Biochemist: A tyrosine on a helix stands out at this site, among phenylalanines, acidic residues and a loop of three glycines. The target is a bacterial Knr4/Smi1-like domain-containing protein.

Its sequence is MDFMTHLQDWEINAGASPEDIARVNAEFGGQLPAAYLRFIALHDGGEGFVGDNFLVLFRIGELAQFNREYEVADYAPGLLLFGSSGGGEGFAFDTREPGWPIVQVPFIGMALDVALDVAPTFEGLFEVLADD

The starting minibinder is KIYTIQVGNFSLNFKTKEDFLIVYKALKENGIPPKPYDPEKFRKYTEEEKEEIRKFAEEVLASQ

Folding the sequences together gives this model.
């Protein structure tokens, strides 16, 4: 998928180096979704609207820090936060499921039982947000 | 449609994407993190602080 059609008005970062990507992916067992890594290789995070929905994607080097700061392992074990809506919702990979589908959780009152399915894939996230 | 920025235990609402983006960027640049945090663990803003942040947002928009 060519993500650039969704990024026209985005503030985007330069792509992460292959070395940084490999290092961070290894921290997560080499299991970060391939589509996400392809995006990060071109754009190491960024923020902007996808349709009428605001999306923030963290830099890949910040993933571990954000997940520690929000205490995701304590409040929503198995989720890996990678972005947010800006409006109180975080986007996370659900590492409990094959393919690590995307869910959203509130930052306030974060818990697995309030997580909502968003998309089966990283590309699907953009499709859902653009269509919403 | 309402475009919301969550700031700790407080939110700002805008009617346009343009206003949302202007204020969102200004908050980031001024060390007022636009990321929502759990208010029990992180920043809880007093009513006076919320009013100061709201006035800051109004001033930023007015300077456009």
């Amino acid at each position: 998928m060519d993500f650039m059609t969704h990024l026209q008005d985005w503030e985007i970062n330069a792509g992460a180096s292959p070395e940084d990507i490999a290092r961070v992916n290894a921290e997560f067992g080499g299991q970060l979704p391939a589509a996400y890594l392809r995006f990060i290789a071109l754009h190491d995070g960024g923020e902007g609207f996808v349709g009428d929905n605001f999306l923030v994607l963290f830099r890949i080097g910040e993933l571990a820090q954000f997940n520690r700061e929000y205490e995701v392992a304590d409040y929503a074990p198995g989720l890996l936060l990678f972005g947010s809506s800006g409006g109180g919702e975080g986007f996370a990979f659900d590492t409990r499921e094959p393919g690590w589908p995307i869910v959203q959780v509130p930052f306030i009152g974060m818990a697995l039982d309030v997580a909502l399915d968003v998309a089966p894939t990283f590309e699907g996230l953009f499709e859902v947000l653009a269509d919403d | 449609k309402i475009y919301t920025i969550q700031v700790g235990n407080f939110s700002l609402n805008f009617k346009t994407k343009e206003d949302f983006l202007i204020v969102y960027k200004a908050l980031k640049e001024n060390g007022i993190p636009p990321k929502p945090y759990d208010p029990e663990k992180f920043r809880k803003y007093t009513e006076e602080e919320k009013e100061e942040i709201r006035k800051f947002a109004e001033e930023v928009l007015a300077s456009q």

Structural biologist: Every complex here is a computed model, so the binding outcomes are predictions too, not measurements. Each round mutates the incumbent, the best binder so far, and is compared with it.

Biochemist: What happens with Q6Y and Y37W?

Structural biologist: Binder Q6 makes a backbone hydrogen bond with target G86 and rests against G87 and G88; binder Y37 touches target Y70. Predicted binding is about unchanged, so the starting design stays. Y6 keeps the packing without the bond, and W37 has no lasting contact, so the larger rings apparently add little.

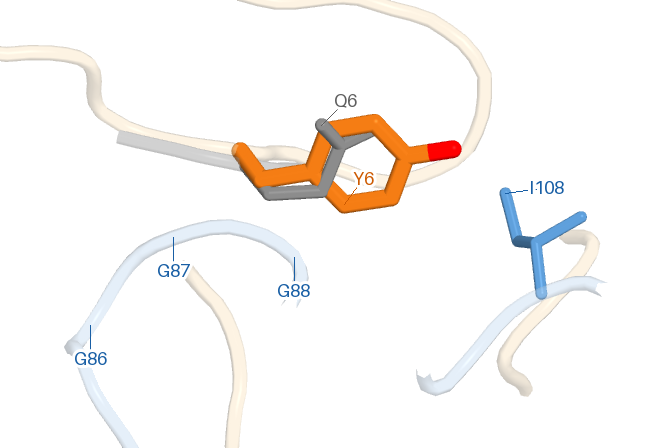
Q6Y beside target G86, G87, G88 and I108, with the old side chain gray, the new one orange and target residues blue. In every panel, a dashed line is a polar contact in that particular model; some don't hold up in repeat predictions, and the text doesn't count them.

Biochemist: And K35N with K44E?

Structural biologist: Both are loop lysines: K35 grazes target F58, F66 and Y70, while K44 has no steady partner. The pair is predicted to boost binding greatly and joins the incumbent. N35 hydrogen-bonds to target S84 and meets F107, and binder P36 settles against target F58 and S84. E44 remains unengaged, so the compact asparagine is the likelier cause.

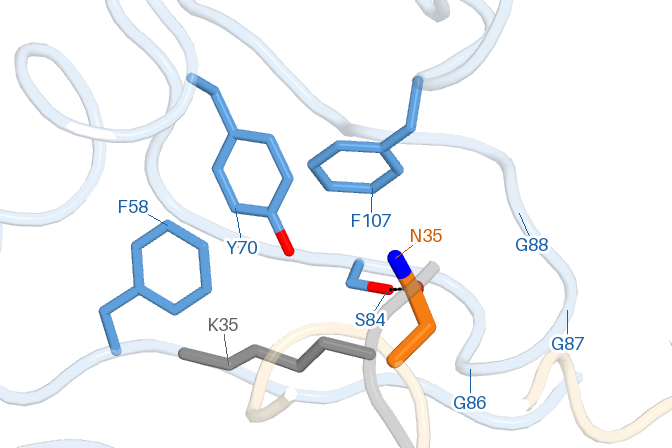
K35N among target F58, Y70, S84, G86 to G88 and F107.

Biochemist: What about Y3H and K17F?

Structural biologist: Strand residue Y3 lies against target F49 and D52. Helix residue K17 touches target F49, bonds to the G51 backbone and forms a salt bridge with D52. These mutations are expected to hurt badly. No reliable pose emerges, so new contacts are unknown, but phenylalanine cannot supply lysine's polar interactions.

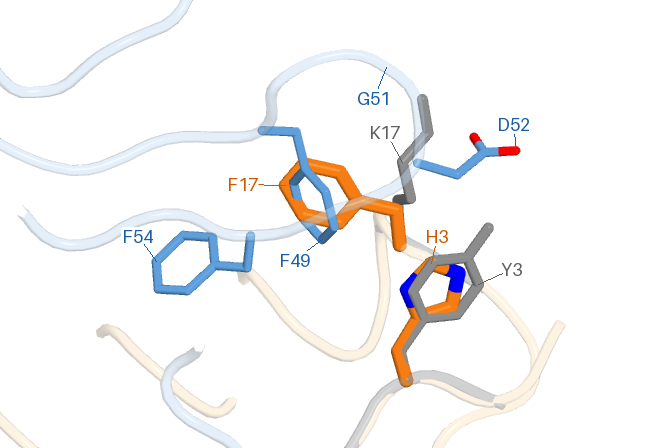
K17F and Y3H laid onto the earlier pose, near target F49, G51, D52 and F54.

Biochemist: How do T4Y and F20I fare?

Structural biologist: T4, on the strand, touches target G87; F20, on the helix, sits against target F49 and F54. Binding is predicted to diminish sharply. Y4 adds a bond to the target G87 backbone, and I20 still meets both phenylalanines, though a branched chain may fit them less well than a flat ring.

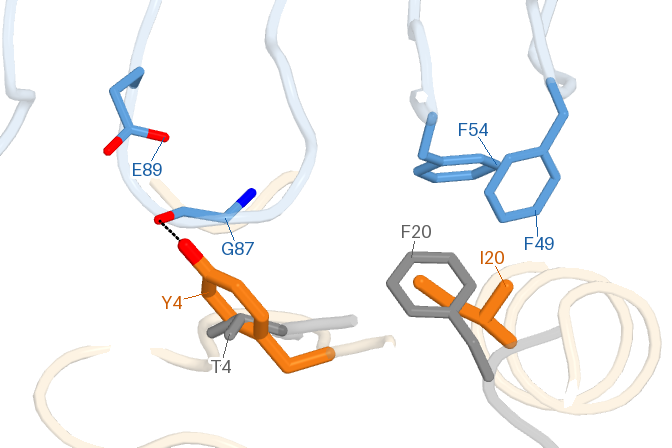
F20I and T4Y with target F49, F54, G87 and E89.

Biochemist: And I5V with Y24D?

Structural biologist: Strand residue I5 only brushes target G86 and G87, while helix residue Y24 bonds to target E47 and leans on F54. The pair is expected to hurt severely. The binder cannot be placed with confidence; plausibly, aspartate removes aromatic packing and repels target E47.

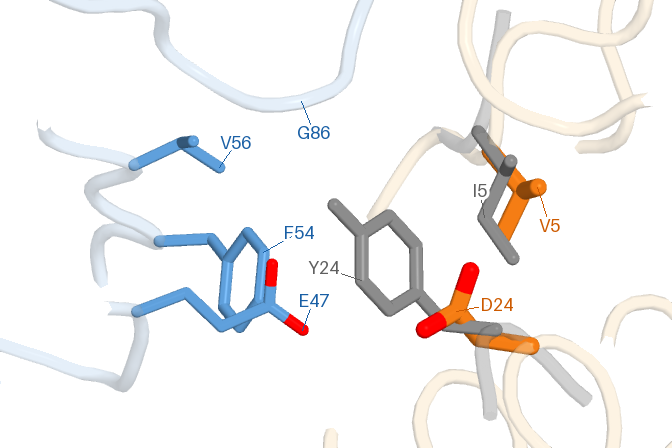
Y24D and I5V with target E47, F54, V56 and G86.

Biochemist: What do Y3N and D38L do?

Structural biologist: Y3 covers target F49 and D52, and loop residue D38 scarcely reaches target Y70. They are predicted to diminish binding greatly. L38 gains a backbone bond to target Y70, but N3 loses steady contact, suggesting that the ring at position 3 matters.

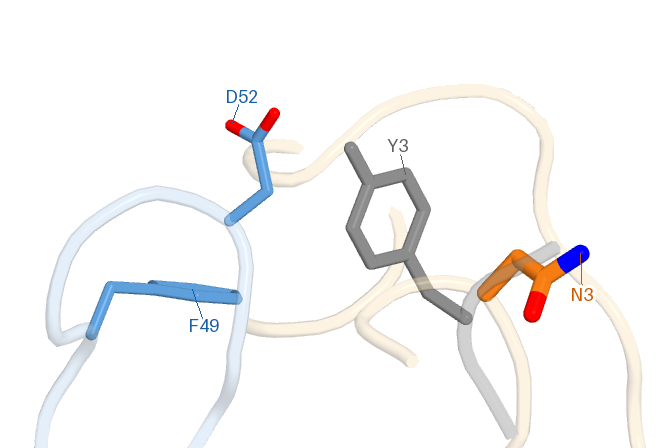
Y3N beside target F49 and D52.

Biochemist: How about N9D and K41H?

Structural biologist: Both sit in loops, N9 skimming target I108 and K41 lying against target E69 and Y70. This round is expected to hurt. D9 stays marginal and H41 disengages, perhaps because a long, positive side chain better suits that acidic helix.

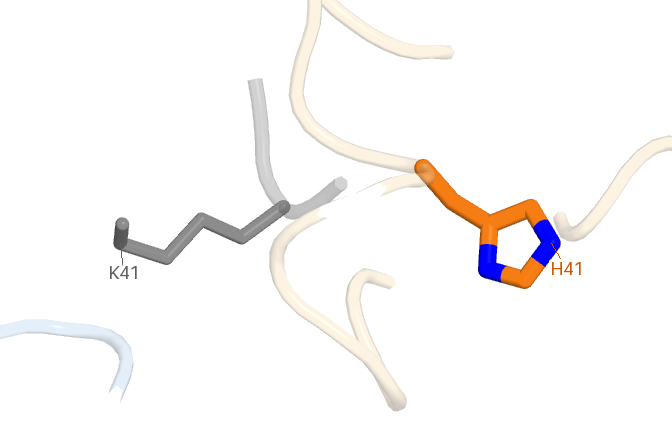
K41H, with the old binder laid onto the new pose.

Biochemist: And K17S with F20L?

Structural biologist: K17 engages target F49, G51 and D52, and F20 meets target F49 and F54. Predicted binding diminishes steeply. The pose shifts, with L20 touching both rings and S17 retaining only target F49. The lost salt bridge and altered packing could each contribute.

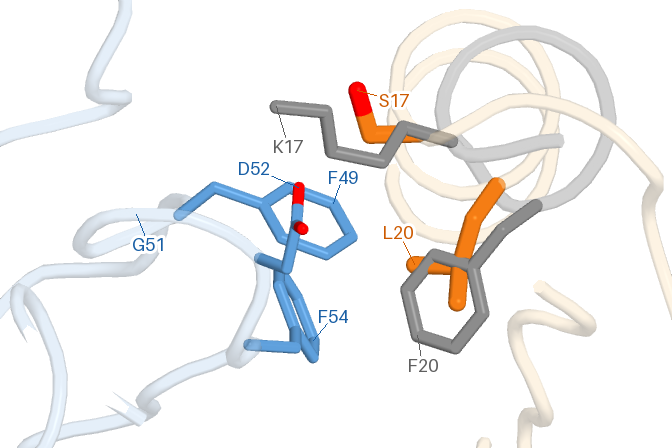
K17S and F20L with target F49, G51, D52 and F54.

Biochemist: What follows from K25E and F42Y?

Structural biologist: Helix residue K25 forms a salt bridge with target E11; loop residue F42 nestles against target Y70, F107 and I108. The combination is expected to hurt a great deal. E25 probably suffers repulsion from target E11 and E47 nearby. Y42 loses its contacts, possibly because its hydroxyl suits that greasy patch poorly.

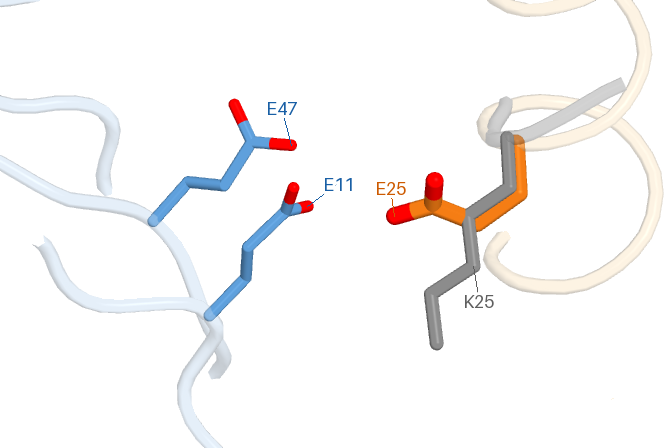
K25E near target E11 and E47.

Biochemist: What about Q6R and P36A?

Structural biologist: Q6 runs along the target's glycine loop. P36 fits against target V56, F58, F66 and S84, its backbone bonding to Y70. Together they are predicted to diminish binding markedly. R6 preserves the glutamine's contacts, whereas A36 merely grazes target Y70, which points to the loss of proline's packing and rigidity.

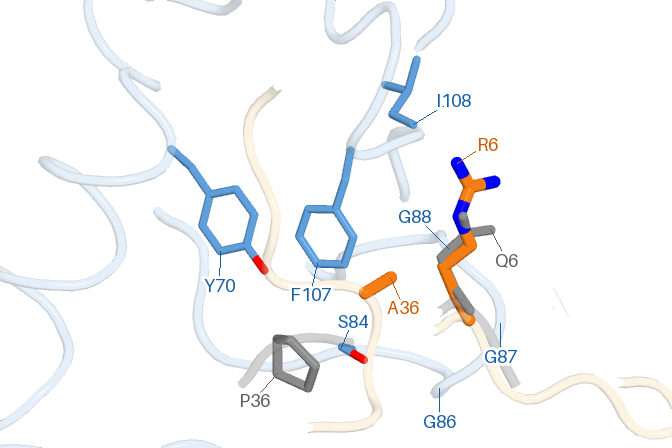
Q6R and P36A with target Y70, S84, G86 to G88, F107 and I108.

Biochemist: And K1L with K41E?

Structural biologist: Terminal K1 touches target D52, and K41 meets target E69 and Y70. These are expected to hurt considerably. L1 keeps its contact, but E41 comes away and binder E40 ends up near target E69. More negative charge probably sits badly beside that helix.

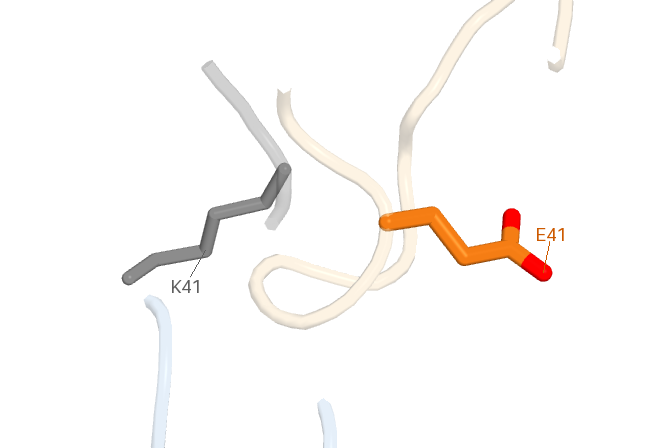
K41E, with the old binder superimposed on the new pose.

Biochemist: How do K41N and F42L compare?

Structural biologist: K41 leans on that same target helix, and F42 on target Y70, F107 and I108. Binding is predicted to diminish. L42 keeps those partners while N41 has none, again implicating the lysine, though the bond from binder N35 to target S84 also goes.

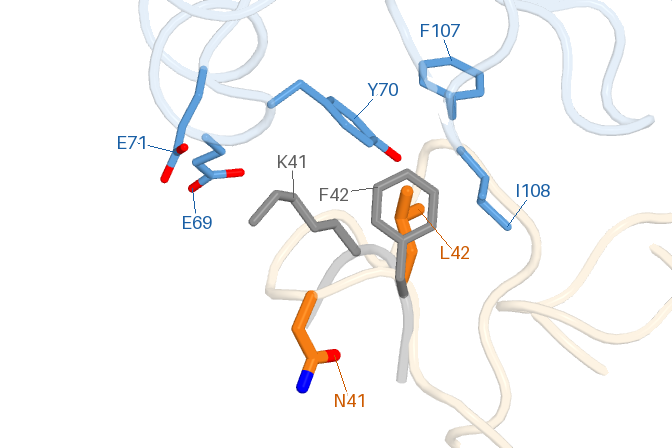
F42L and K41N with target E69, Y70, E71, F107 and I108.

Biochemist: What happens with T4Y and N35D?

Structural biologist: T4 touches target G87; N35 bonds to target S84 and rests on F107. The pair is expected to make little difference, and the incumbent stays. Y4 hardly makes contact. D35 keeps the asparagine's partners and adds bonds to the target backbone from G86 to G88, gains perhaps offset by the cost of burying a charge.

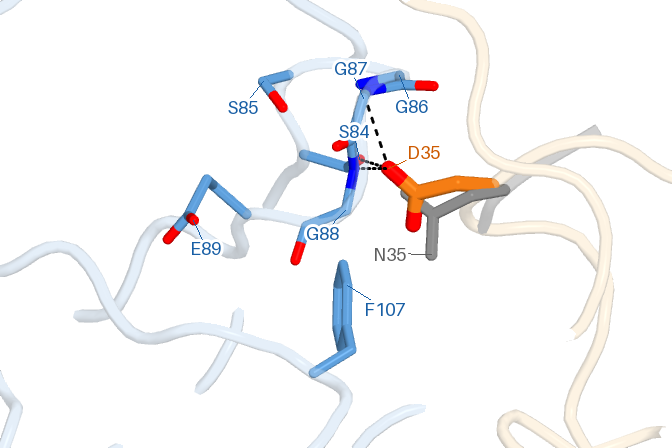
N35D beside target S84 to E89 and F107.

Biochemist: And N35K with E40F?

Structural biologist: N35 holds target S84 and F107, while loop residue E40 has no steady contact. This round is expected to hurt badly. Neither new residue engages, and binder P36 loses target F58, Y70 and S84. Lysine seems to fit poorly here and unsettle its neighbor.

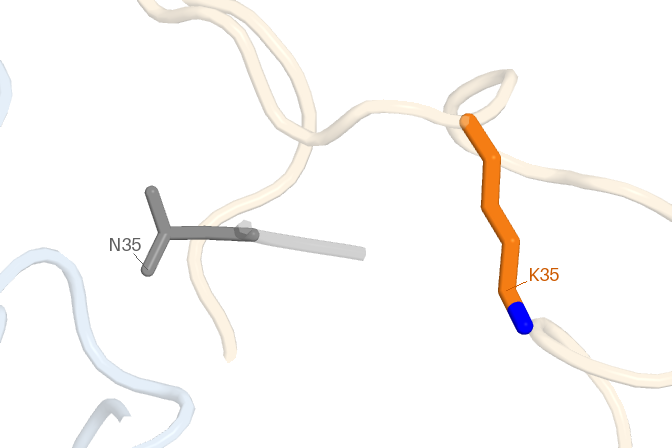
N35K, with the old binder overlaid on the new pose.

Biochemist: What about F20Y and Y37W?

Structural biologist: F20 sits on target F49 and F54. In the incumbent, Y37 bonds to target E47 and touches V56 and F66. The mutations are predicted to diminish binding. Both new rings keep their packing partners, but W37 lacks the hydrogen bond. Either that loss or the added hydroxyl at position 20 could be responsible.

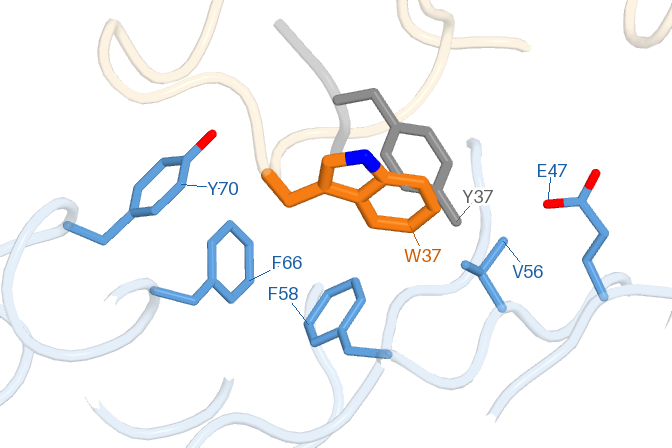
Y37W among target E47, V56, F58, F66 and Y70.

Biochemist: How do K1R and Q6R fare?

Structural biologist: K1 simply touches target D52, and Q6 pairs with the target G86 backbone. They are expected to help, and both enter the incumbent. R1 forms a salt bridge with target D52 and hydrogen-bonds to N53 and the backbones of D52 and D132. R6 keeps the old contacts, while binder N35 gains bonds to target G86 and G88. Arginine's multiple donors at position 1 offer a likely explanation, though neither mutation is tested alone.

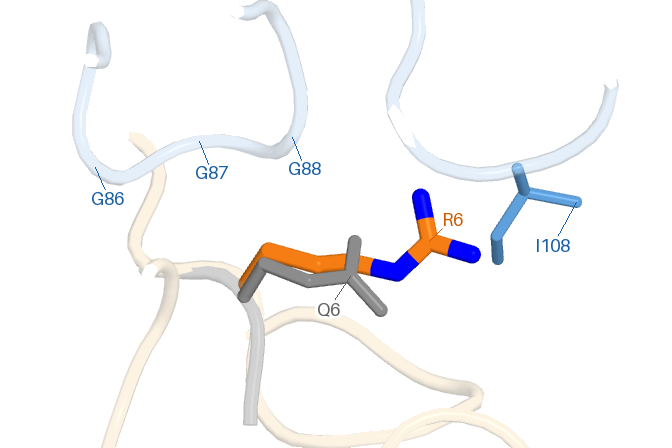
Q6R beside target G86, G87, G88 and I108.

Biochemist: And R6Q with N35P?

Structural biologist: R6 lines the target's glycine loop, and N35 now bonds to target S84, G86 and G88. Binding is predicted to diminish greatly. Q6 retains the arginine's contacts, but P35 keeps only target F107, presumably because proline has no polar side chain to offer.

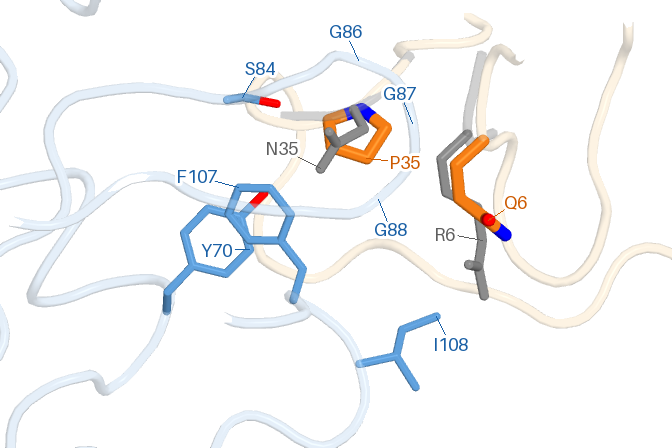
N35P and R6Q with target Y70, S84, G86 to G88, F107 and I108.

Biochemist: What do R6T and P36I do?

Structural biologist: R6 has its backbone bond to target G86; P36 contacts target V56, F58, Y70, S84 and F107. The pair is expected to hurt severely. T6 adds a bond to target G87, but I36 meets only target V56, S84 and G86, and binder N35 loses its bonds to the latter two. Proline probably shapes the loop as well as filling space.

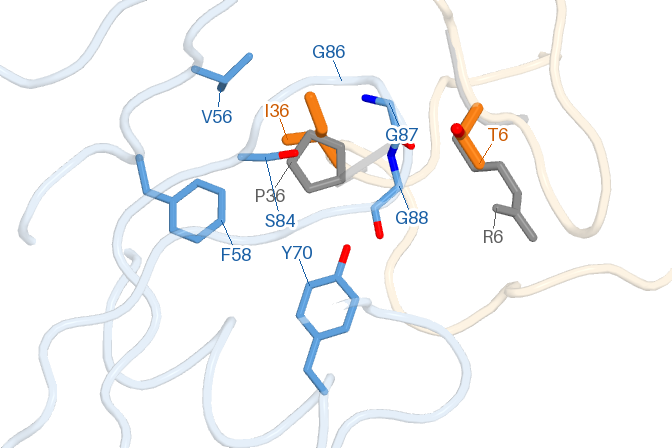
P36I and R6T with target V56, F58, Y70, S84 and G86 to G88.

Biochemist: And K25D with N35V?

Structural biologist: K25 pairs with target E11, and N35 bonds to target S84 and the glycine loop. These are predicted to diminish binding sharply. D25 faces the like charges of target E11 and E47, and V35 touches only target F107. Repulsion and missing hydrogen bonds may both count.

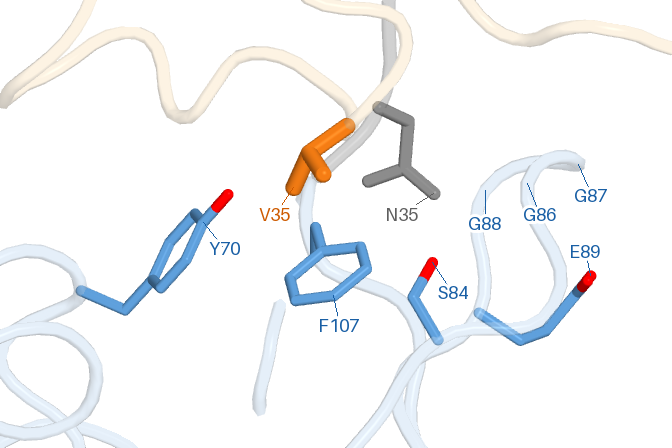
N35V with target Y70, S84, G86 to E89 and F107.

Biochemist: Which design is best overall?

Structural biologist: The one carrying K1R, Q6R, K35N and K44E, which together are predicted to boost binding greatly over the start.

Its sequence is RIYTIRVGNFSLNFKTKEDFLIVYKALKENGIPPNPYDPEKFREYTEEEKEEIRKFAEEVLASQ

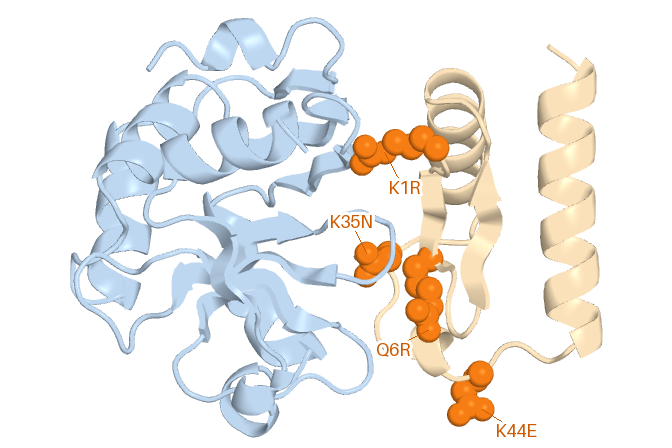
The final complex, target pale blue and binder pale orange, with side chains that differ from the start as orange spheres.

Biochemist: So what does this target want from a binder?

Structural biologist: The mutations come in pairs, so individual preferences are inferences. The predictions favor a short hydrogen-bonding side chain at binder position 35, asparagine or perhaps aspartate, against target S84 and the glycine loop, followed by proline at 36. They favor binder Y3, F20 and Y24 over the target's F49 and F54 patch, and a hydrophobic residue at 42 against target F107 and I108. Binder position 6 bonds through its backbone and seems more tolerant.

Around that packing, they favor positive charge: binder R1 and K17 by target D52, binder K25 by target E11, and lysine retained at 41. They disfavor acids at binder positions 24, 25 and 41, smaller replacements for the rings at 3, 20 and 24, and a long or nonpolar residue at 35.